A tryptophan on a helix, its broad indole ring available for packing, is the most distinctive residue of this site on YaaL, an uncharacterized protein from Bacillus subtilis. The binder is an antibody Fv. Every structure and every effect on binding described here is computed rather than measured.

Target sequence: MGFLRKKTLRREFDEKLTEQLFKQKEEWNRQKKLVEKSLEPSAEVLYELKVAEAKYFFYLREAKQRNLKISRWK

Starting design: VH: EVQLVESGAEVKKPGSSVKVSCKASGGTFSLYQYSWVRQAPGQGLEWMGRIDPLQGTARYAQKFQGRVTITADESTSTAYMELSSLRSEDTAVYYCARMKVEDFYFYPAYWGQGTTVTVSS VL: QSALTQPASVSGSLGQSVTISCTGTSSDIGRFNYVSWYQQHPGKAPNLMIYDTNRASGVSNRFSGSKSGNTASLTISGLQAEDEADYYCSSDPDIDTTVFGGGTKLTVL

Co-folded model of the target and the binder:
């Protein structure tokens, strides 16, 4: 695999990782807001929130390890 | 309004244990993580560990691994820190803090008033 | 053990500006490892002042935070007597962990 192909594959992987990071952040925040509005959230809802949190933390840790460049369109 | 109310000051002998409590209000307790941070007299802040009450899992700073146990009781909205095998060097103010997350990082955002633990020889 | 380096003390005159630095490795302070700043008066709990470059609720606009490379900075303009305190930086080098700088004593002359 040549030099240019390696750079292309890395860029594509980093872009996909960035996409997943923001997707999981949005999903985690969405579920958090629903729980915060609930008077008595069920154990199942709280567990699902924790699963969403774990997914978000996984991608955030990966992004930190790779020192990923994050830019959001303004 | 977020409030963290810690238990009262303690005087302990070397070799004993201390358990400090931190009652949280102002939100759903298990949505947030809670850290314990200590400060010896004239010294800086030292992170000890944190608890995720929803999972019931804790993570500890390497220095305290094996001596510290951090727990949470969702029914009372209370986090606990227990430090065993106390030595005079453990004399400090022990703070609890509620963590907040913004975008890409976590930070202690709300602090209890601190619990003074004195270990006298 | 602190992984973040702060000067032990800084001083400034009333009405002037002062900057407190906080330096770490790229794993301590980098693209994702934002820095928080805390003010602590004697006998009091730390108080959050800055998270990344944002002021915490109720914090004067005299306080500002910035980051360049592996160094974060807290700048206090228009120094007032009540600004005399200890200041700590912190970062999140691994998710759900925290490290603090050694602290900086600010003296207002």
């Amino acid at each position: 695999m040549g030099f240019l192909r390696k750079k292309t594959l890395r860029r594509e992987f980093d872009e996909k990782l960035t996409e997943q990071l923001f997707k999981q952040k949005e999903e985690w925040n969405r579920q958090k807001k629903l729980v915060e509005k609930s008077l008595e959230p069920s154990a199942e809802v709280l567990y699902e929130l924790k699963v969403a949190e774990a997914k978000y933390f996984f991608y955030l840790r990966e992004a930190k390890q790779r020192n990923l460049k994050i830019s959001r369109w303004k | 309004e977020v409030q963290l109310v810690e238990s009262g000051a303690e005087v302990k002998k070397p070799g004993s244990s201390v358990k400090v409590s931190c009652k949280a209000s102002g939100g759903t307790f298990s949505l947030y993580q809670y850290s314990w941070v200590r400060q010896a007299p004239g010294q800086g802040l030292e992170w000890m560990g944190r608890i995720d009450p929803l999972q019931g899992t804790a993570r500890y700073a390497q220095k305290f691994q094996g001596r510290v146990t951090i727990t949470a009781d969702e029914s009372t909205s209370t986090a606990y820190m227990e430090l065993s095998s106390l030595r005079s060097e453990d004399t400090a103010v022990y703070y609890c803090a509620r963590m907040k997350v913004e975008d890409f990082y976590f930070y202690p955002a709300y602090w209890g008033q601190g619990t003074t633990v004195t270990v006298s020889s | 053990q602190s992984a973040l380096t702060q000067p032990a003390s800084v001083s400034g005159s009333l009405g002037q500006s002062v900057t407190i630095s906080c330096t770490g490795t790229s794993s301590d302070i980098g693209r994702f490892n934002y820095v928080s700043w805390y003010q602590q008066h004697p006998g009091k709990a730390p108080n959050l002042m800055i998270y990344d470059t944002n002021r915490a609720s109720g914090v004067s606009n005299r306080f500002s935070g910035s980051k360049s490379g592996n160094t974060a900075s807290l700048t206090i303009s228009g120094l007032q007597a009540e600004d005399e305190a200890d200041y700590y930086c912190s970062s999140d080098p691994d998710i759900d962990t925290t490290v603090f700088g050694g602290g900086t004593k600010l003296t207002v002359l």

Binder residues carry H: (heavy chain) or L: (light chain), target residues have no prefix, and numbering is sequential along each chain. Each variant is made from the baseline, the best design so far, and compared with it.

At the start, H:Val101 in CDR-H3 rests on that tryptophan, Trp28, while H:Asp103 pairs with Lys25 and H:Phe104 lies against Leu21, Phe22 and Leu60. L:Phe32 in CDR-L1 and L:Ile95 in CDR-L3 pack around Lys64.

H:p.Phe104Val with L:p.Asp94Gln is predicted to be damaging. H:Phe104 had covered a hydrophobic patch, and L:Asp94 in CDR-L3 had only grazed Arg61. The variant yields no reliable pose, so its contacts are unknown and neither swap can be singled out.

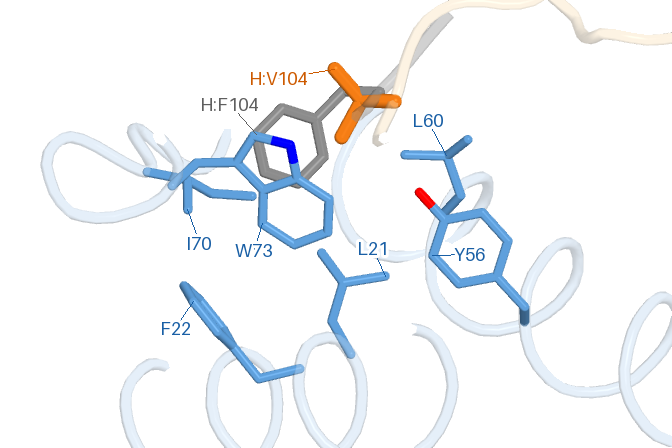
H:p.Phe104Val near Leu21, Phe22 and Leu60, with the old side chain in gray, the new one in orange and target residues in blue. The close-ups each come from a single predicted structure, whose polar contacts are dashed; the description keeps to bonds found in a majority of the models.

Pairing H:p.Phe104Tyr with L:p.Asp94Trp is probably inferior by the score. The tyrosine keeps Leu60 but leaves Leu21 and Phe22 for Tyr56 and Trp73, while L:Trp94 makes a backbone hydrogen bond to Arg61. The added hydroxyl may suit the nonpolar patch poorly, though either swap could be responsible.

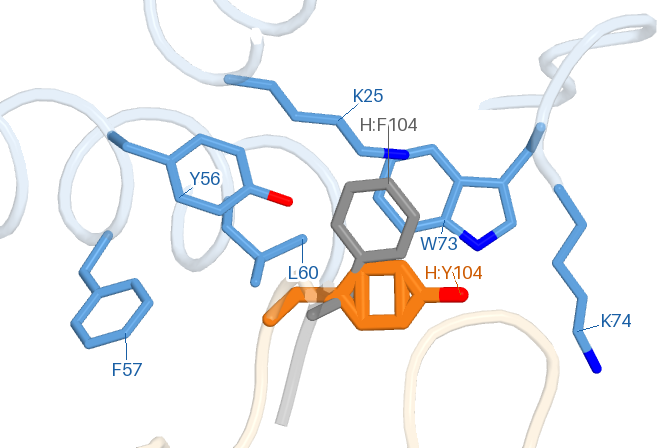
H:p.Phe104Tyr with Tyr56, Leu60 and Trp73, the old binder laid onto the new pose.

Together, H:p.Met99Ala, H:p.Lys100Asp and L:p.Arg31Gly are expected to hurt. L:Arg31 in CDR-L1 had leaned on Lys69, whereas neither CDR-H3 residue had a lasting target contact. They might support the loop's shape, but without a trustworthy model of this complex the cause stays open.

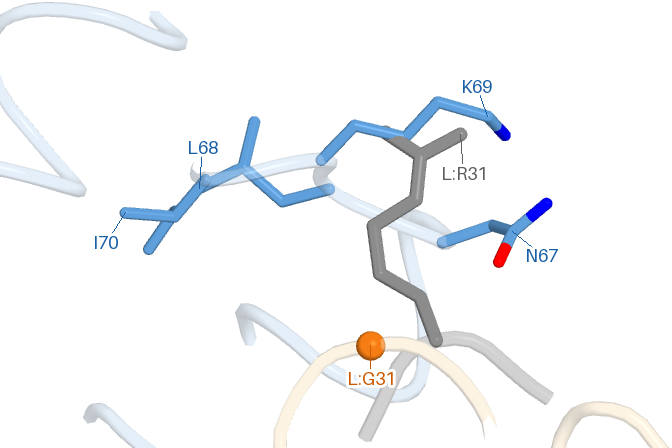
L:p.Arg31Gly beside Asn67, Leu68, Lys69 and Ile70.

H:p.Asp103Ala plus L:p.Phe32Trp is predicted to be tolerated, with no gain. H:Ala103 keeps the backbone hydrogen bond to Tyr56 but gives up the salt bridge to Lys25. L:Trp32 extends the old packing to Leu21, Leu60 and Trp73 and hydrogen-bonds with Lys64 and Leu68. Loss and gain may cancel, or both may matter little.

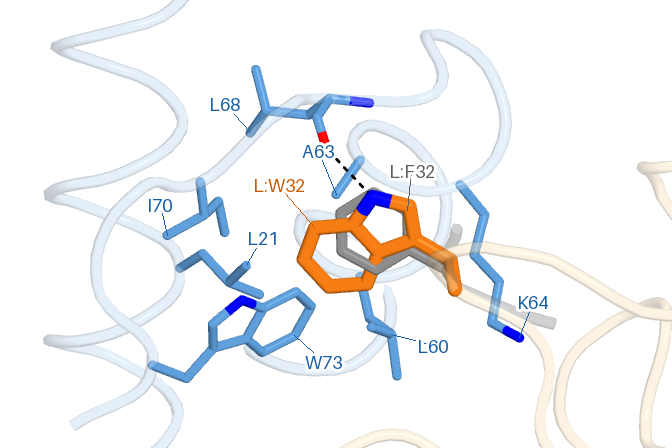
L:p.Phe32Trp among Leu21, Leu60, Lys64, Leu68 and Trp73.

H:p.Leu54Met, in CDR-H2, leaves the score about level. The methionine stays on Lys50, adds a backbone hydrogen bond to it and trades Leu46 for Leu49. Elsewhere H:Asp103 gains a salt bridge to Arg72 as H:Asp52 loses its own to Lys50, so the contacts seem rearranged more than improved.

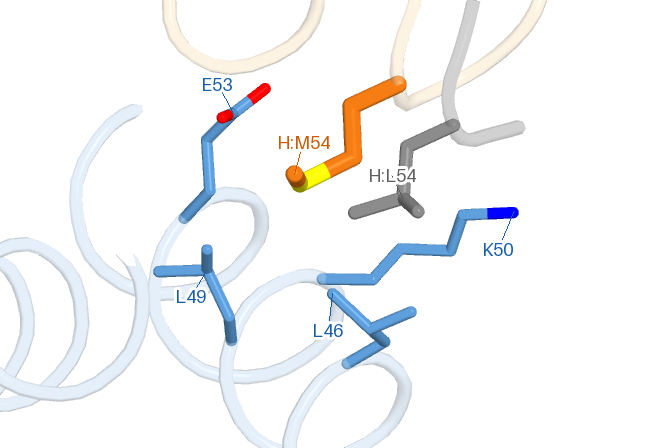
H:p.Leu54Met with Leu46, Leu49 and Lys50.

The combination of H:p.Thr28Lys, L:p.Arg31Gly and L:p.Asp94Ser is superior by the score and becomes the baseline. L:Ser94 makes a backbone hydrogen bond to Arg61, which the aspartate had hardly reached. H:Lys28 in CDR-H1 brushes Leu46, where threonine had no stable partner. L:Gly31 only skims the Lys69 loop, and its neighbors L:Phe32 and L:Asn33 engage Lys64 more fully. Removing an arginine from beside a target lysine may ease repulsion, but the credit belongs to the swaps as a set.

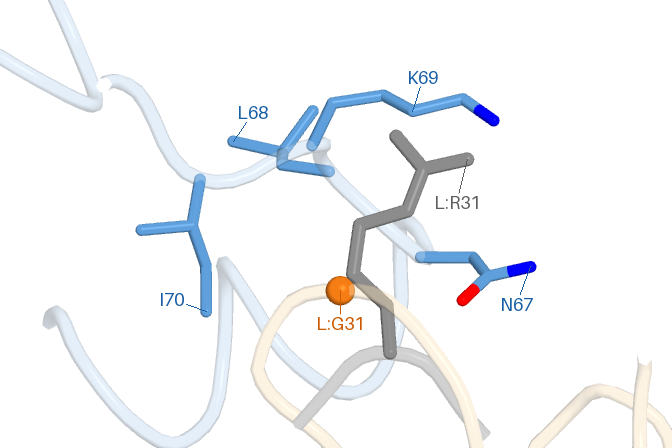
L:p.Arg31Gly next to Leu68, Lys69 and Ile70.

A variant carrying H:p.Phe104Tyr, L:p.Asn33Trp and L:p.Ile95Phe is expected to hurt, with some doubt. H:Tyr104 exchanges Ile70 for Trp73 and drops the backbone hydrogen bond to Tyr56. L:Trp33 finds no lasting partner where asparagine had held Lys64. L:Phe95 stays on Phe57 and Leu60 but also lets go of Lys64, so several losses could contribute.

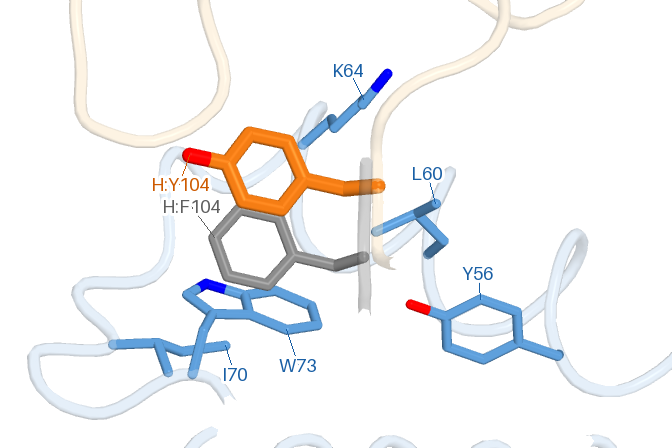
H:p.Phe104Tyr with Tyr56, Leu60, Ile70 and Trp73.

With H:p.Val101Tyr and H:p.Phe104Trp, the prediction is essentially unchanged. H:Tyr101 retains the valine's packing on Trp28 and Phe57 and hydrogen-bonds to Glu53. H:Trp104 adds Phe22, while H:Phe106 comes off Phe57. The larger rings reach more of the target without evident benefit.

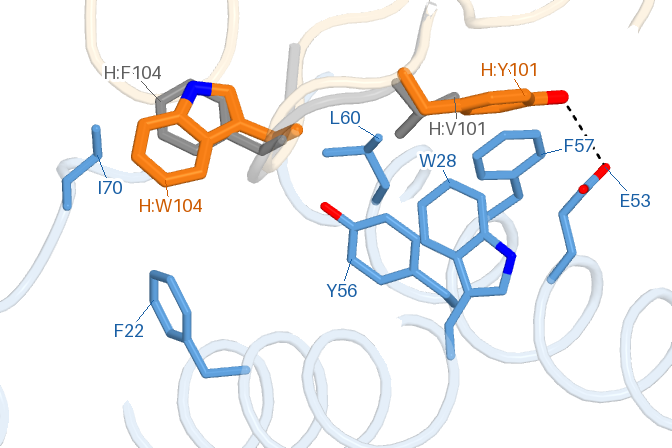
H:p.Phe104Trp and H:p.Val101Tyr with Phe22, Trp28, Glu53 and Phe57.

H:p.Val101Glu is predicted to be strongly advantageous and is carried forward. Valine had offered only packing, on Trp28 and Phe57. Glutamate still lies against Trp28 and also forms a salt bridge with Lys25, which H:Asp103 releases. The likely reason for the gain is that one side chain serves both target residues, with its methylenes on the indole and its carboxylate at the lysine a helical turn away.

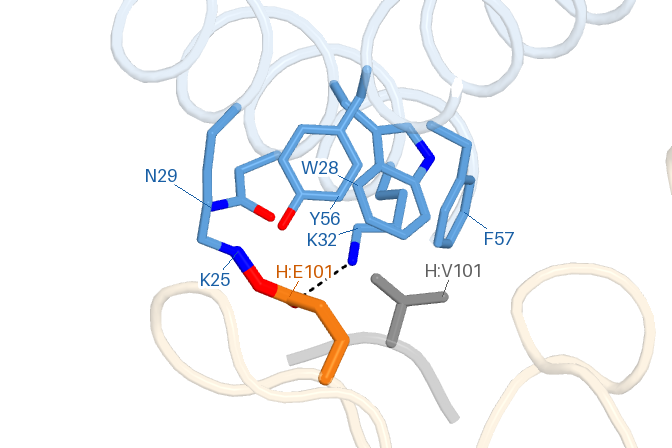
H:p.Val101Glu with Lys25, Trp28 and Lys32.

Combining H:p.Phe104Trp, L:p.Asp28Gln and L:p.Asn33Trp is inferior by the score. H:Trp104 trades Leu60 for Ile70 and Trp73, and L:Gln28 just grazes Lys64 from a previously idle position. L:Trp33 replaces hydrogen bonds to Lys64 and Asn67 with wider packing. The H:Glu101 salt bridge also disappears, suggesting that the added bulk disturbs polar contacts.

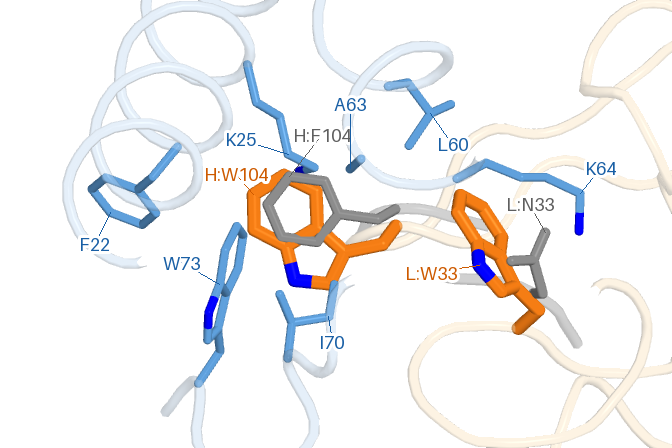
H:p.Phe104Trp and L:p.Asn33Trp with Phe22, Lys25, Leu60 and Lys64.

H:p.Tyr105Asn is expected neither to help nor to hurt. This CDR-H3 position stops packing on Trp73 and hydrogen-bonds to Lys64 instead. H:Phe106 gains Trp28 and Leu60, but L:Asn33 loses its bond to the Lys64 backbone, in what looks like an even exchange.

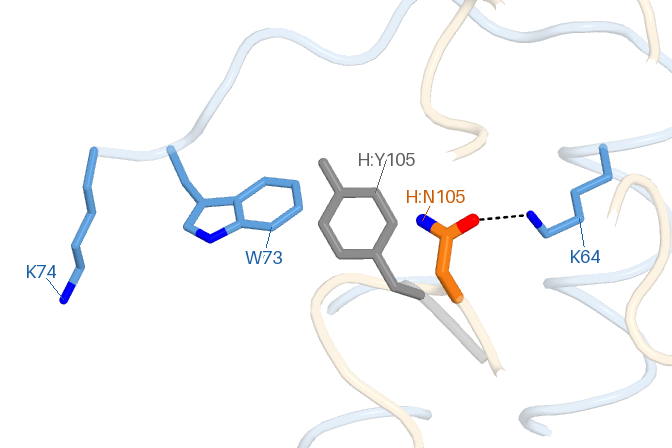
H:p.Tyr105Asn with Lys64, Trp73 and Lys74.

The swaps H:p.Phe104Leu and L:p.Phe32Gly are predicted to be tolerated, without improving on the baseline. Leucine preserves most of the phenylalanine's hydrophobic contacts, whereas glycine abandons all the packing that L:Phe32 had made around Ala63, Lys64 and Leu68. The pose shifts, and the contacts do not explain why so large a loss costs so little.

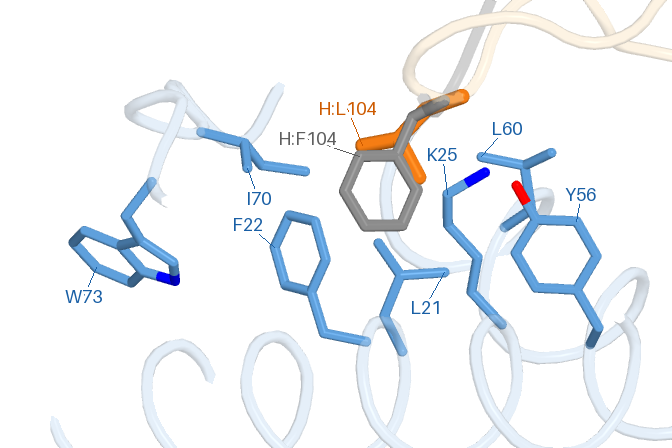
H:p.Phe104Leu among Leu21, Phe22, Tyr56 and Leu60.

On its own, H:p.Phe104Val scores about the same as the baseline. Valine touches Phe22 and Ile70, much less than the ring had covered. H:Glu101 loses Lys25, while a new salt bridge from H:Asp103 to Arg72 may compensate. In this background, an aromatic ring appears dispensable here.

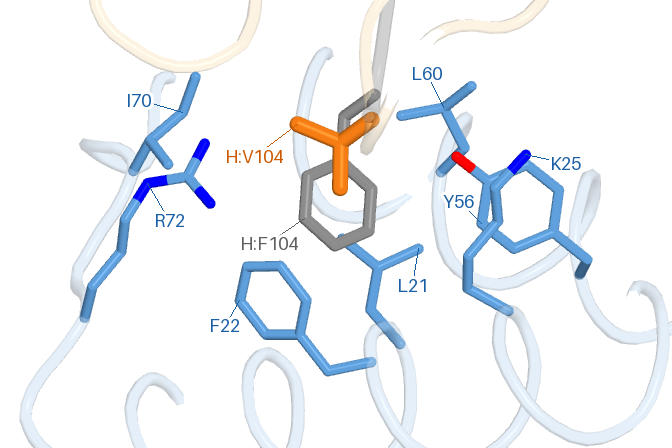
H:p.Phe104Val with Phe22, Lys25, Ile70 and Arg72.

H:p.Glu101Asp together with H:p.Tyr105Asn is predicted to be neutral. The shorter acid keeps both the Lys25 salt bridge and the Trp28 packing, and adds a hydrogen bond to Tyr56. H:Asn105 leaves Trp73 without settling on another partner. Charge seems to matter more than length at H:101.

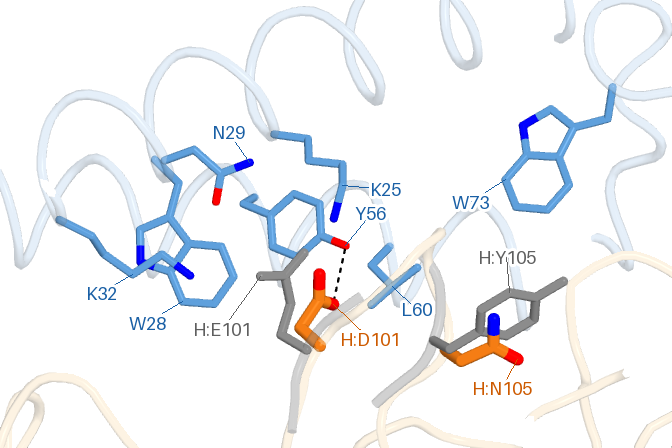
H:p.Glu101Asp and H:p.Tyr105Asn with Lys25, Trp28, Tyr56 and Trp73.

As a single swap, H:p.Phe104Tyr is predicted to be damaging. Phenylalanine had contacted Leu21, Phe22, Lys25, Tyr56 and Leu60; tyrosine reaches only Ile70, and H:Glu101 parts from Lys25. The tolerated valine also breaks that salt bridge, so this loss alone is no explanation. More plausibly, the hydroxyl is costly to bury and pushes the ring off the hydrophobic patch.

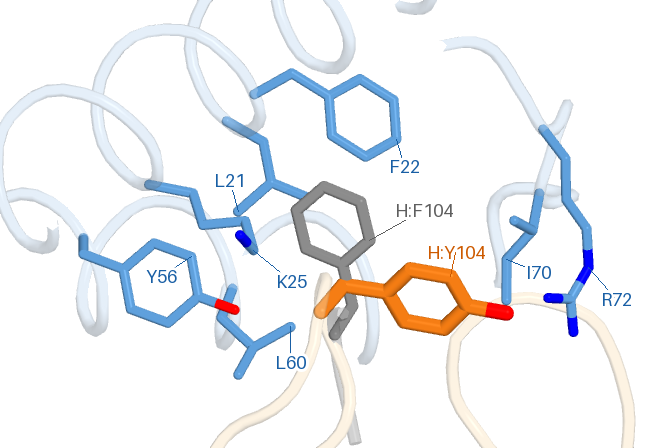
H:p.Phe104Tyr with Leu21, Phe22, Lys25 and Ile70.

H:p.Gln33Leu with H:p.Tyr105Asn is expected to help slightly, and both enter the baseline. In CDR-H1, leucine packs against Phe57, which glutamine had merely brushed. H:Asn105 exchanges Trp73 for a hydrogen bond to Lys64, and H:Phe106 gains Trp28. Since the asparagine swap is neutral alone, the small gain probably comes from placing a nonpolar side chain on Phe57, or from the two swaps acting together.

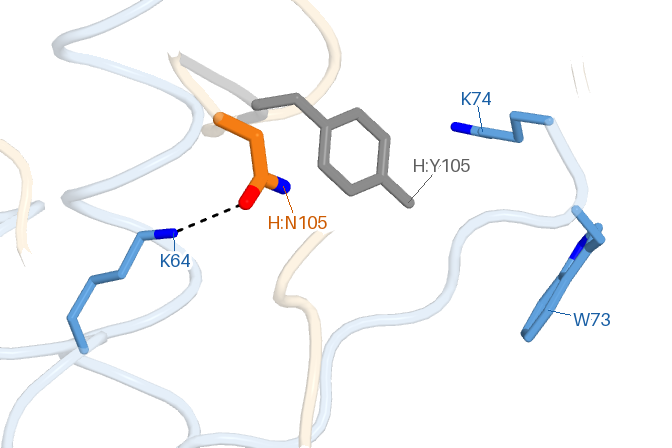
H:p.Tyr105Asn near Lys64 and Trp73.

By the score, H:p.Glu101Asp ties with this baseline, so glutamate stays. Aspartate holds Lys25 and Trp28, loses the hydrogen bond to Tyr56 and adds a salt bridge to Lys32. Either acid appears to satisfy this basic stretch of helix, and the extra ion pair brings no clear reward.

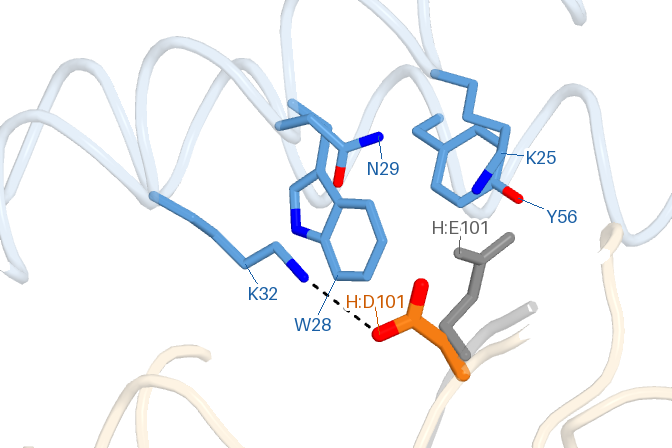
H:p.Glu101Asp with Lys25, Trp28, Lys32 and Tyr56.

Introducing L:p.Gly30Asn, L:p.Phe32Ile and L:p.Pro93Glu is predicted to be tolerated but no better. L:Ile32 keeps Ala63, Lys64 and Ile70, loses Leu60 and now meets Leu68 through a hydrogen bond between backbones. The other swaps sit at the rim, in only glancing contact with the target before and after.

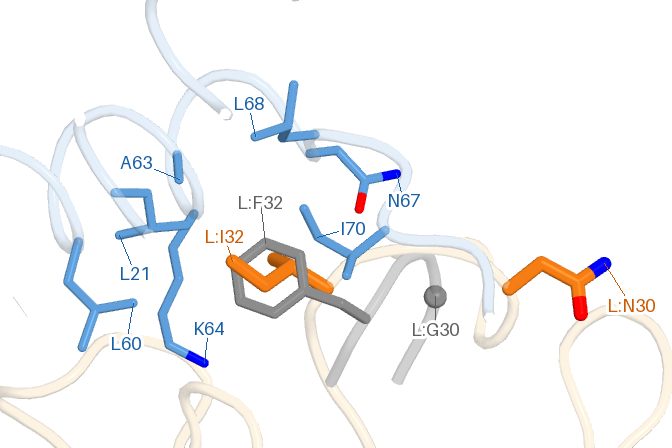
L:p.Phe32Ile and L:p.Gly30Asn with Ala63, Lys64, Leu68 and Ile70.

The best design overall carries H:p.Thr28Lys, H:p.Gln33Leu, H:p.Val101Glu, H:p.Tyr105Asn, L:p.Arg31Gly and L:p.Asp94Ser. It is far superior to the start by the score, and its interface is modelled with confidence.

Final design: VH: EVQLVESGAEVKKPGSSVKVSCKASGGKFSLYLYSWVRQAPGQGLEWMGRIDPLQGTARYAQKFQGRVTITADESTSTAYMELSSLRSEDTAVYYCARMKEEDFNFYPAYWGQGTTVTVSS VL: QSALTQPASVSGSLGQSVTISCTGTSSDIGGFNYVSWYQQHPGKAPNLMIYDTNRASGVSNRFSGSKSGNTASLTISGLQAEDEADYYCSSDPSIDTTVFGGGTKLTVL

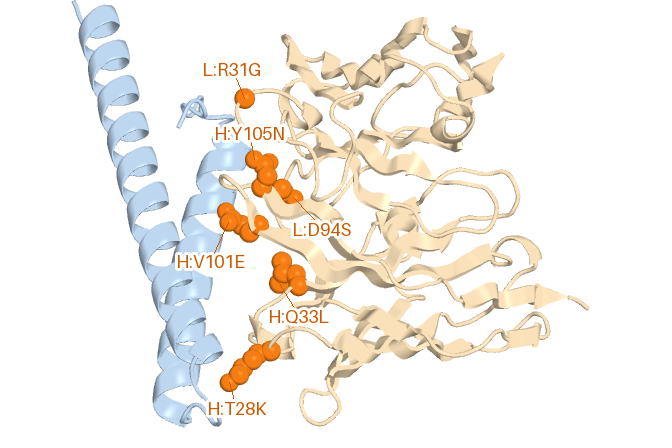
The whole final complex, with the target in pale blue, the binder in pale orange and side chains that differ from the start as orange spheres.

Above all, the predictions favor an acid at H:101, glutamate or aspartate, that pairs with Lys25 while lying on Trp28. At H:104 they favor a nonpolar side chain for the patch around Leu21 and Phe22: phenylalanine serves, and leucine or valine can be tolerated once the acid is in place. Phe57 is covered by hydrophobic residues, H:Leu33, H:Phe106 and L:Ile95, while Lys64 takes hydrogen bonds from H:Asn105, L:Asn33 and L:Asp92. L:Phe32 packs widely, yet variants with very different residues there hold level. Small residues at L:31 and L:94 and lysine at H:28 are favored as a group.

The clearest thing to avoid is tyrosine at H:104. Tryptophan at L:33 and changes to H:Met99 and H:Lys100 are also suspect, although they appear only alongside other swaps. Larger aromatic rings bring no predicted gain in any variant; the models reward matching the target's charge and polarity more than adding bulk.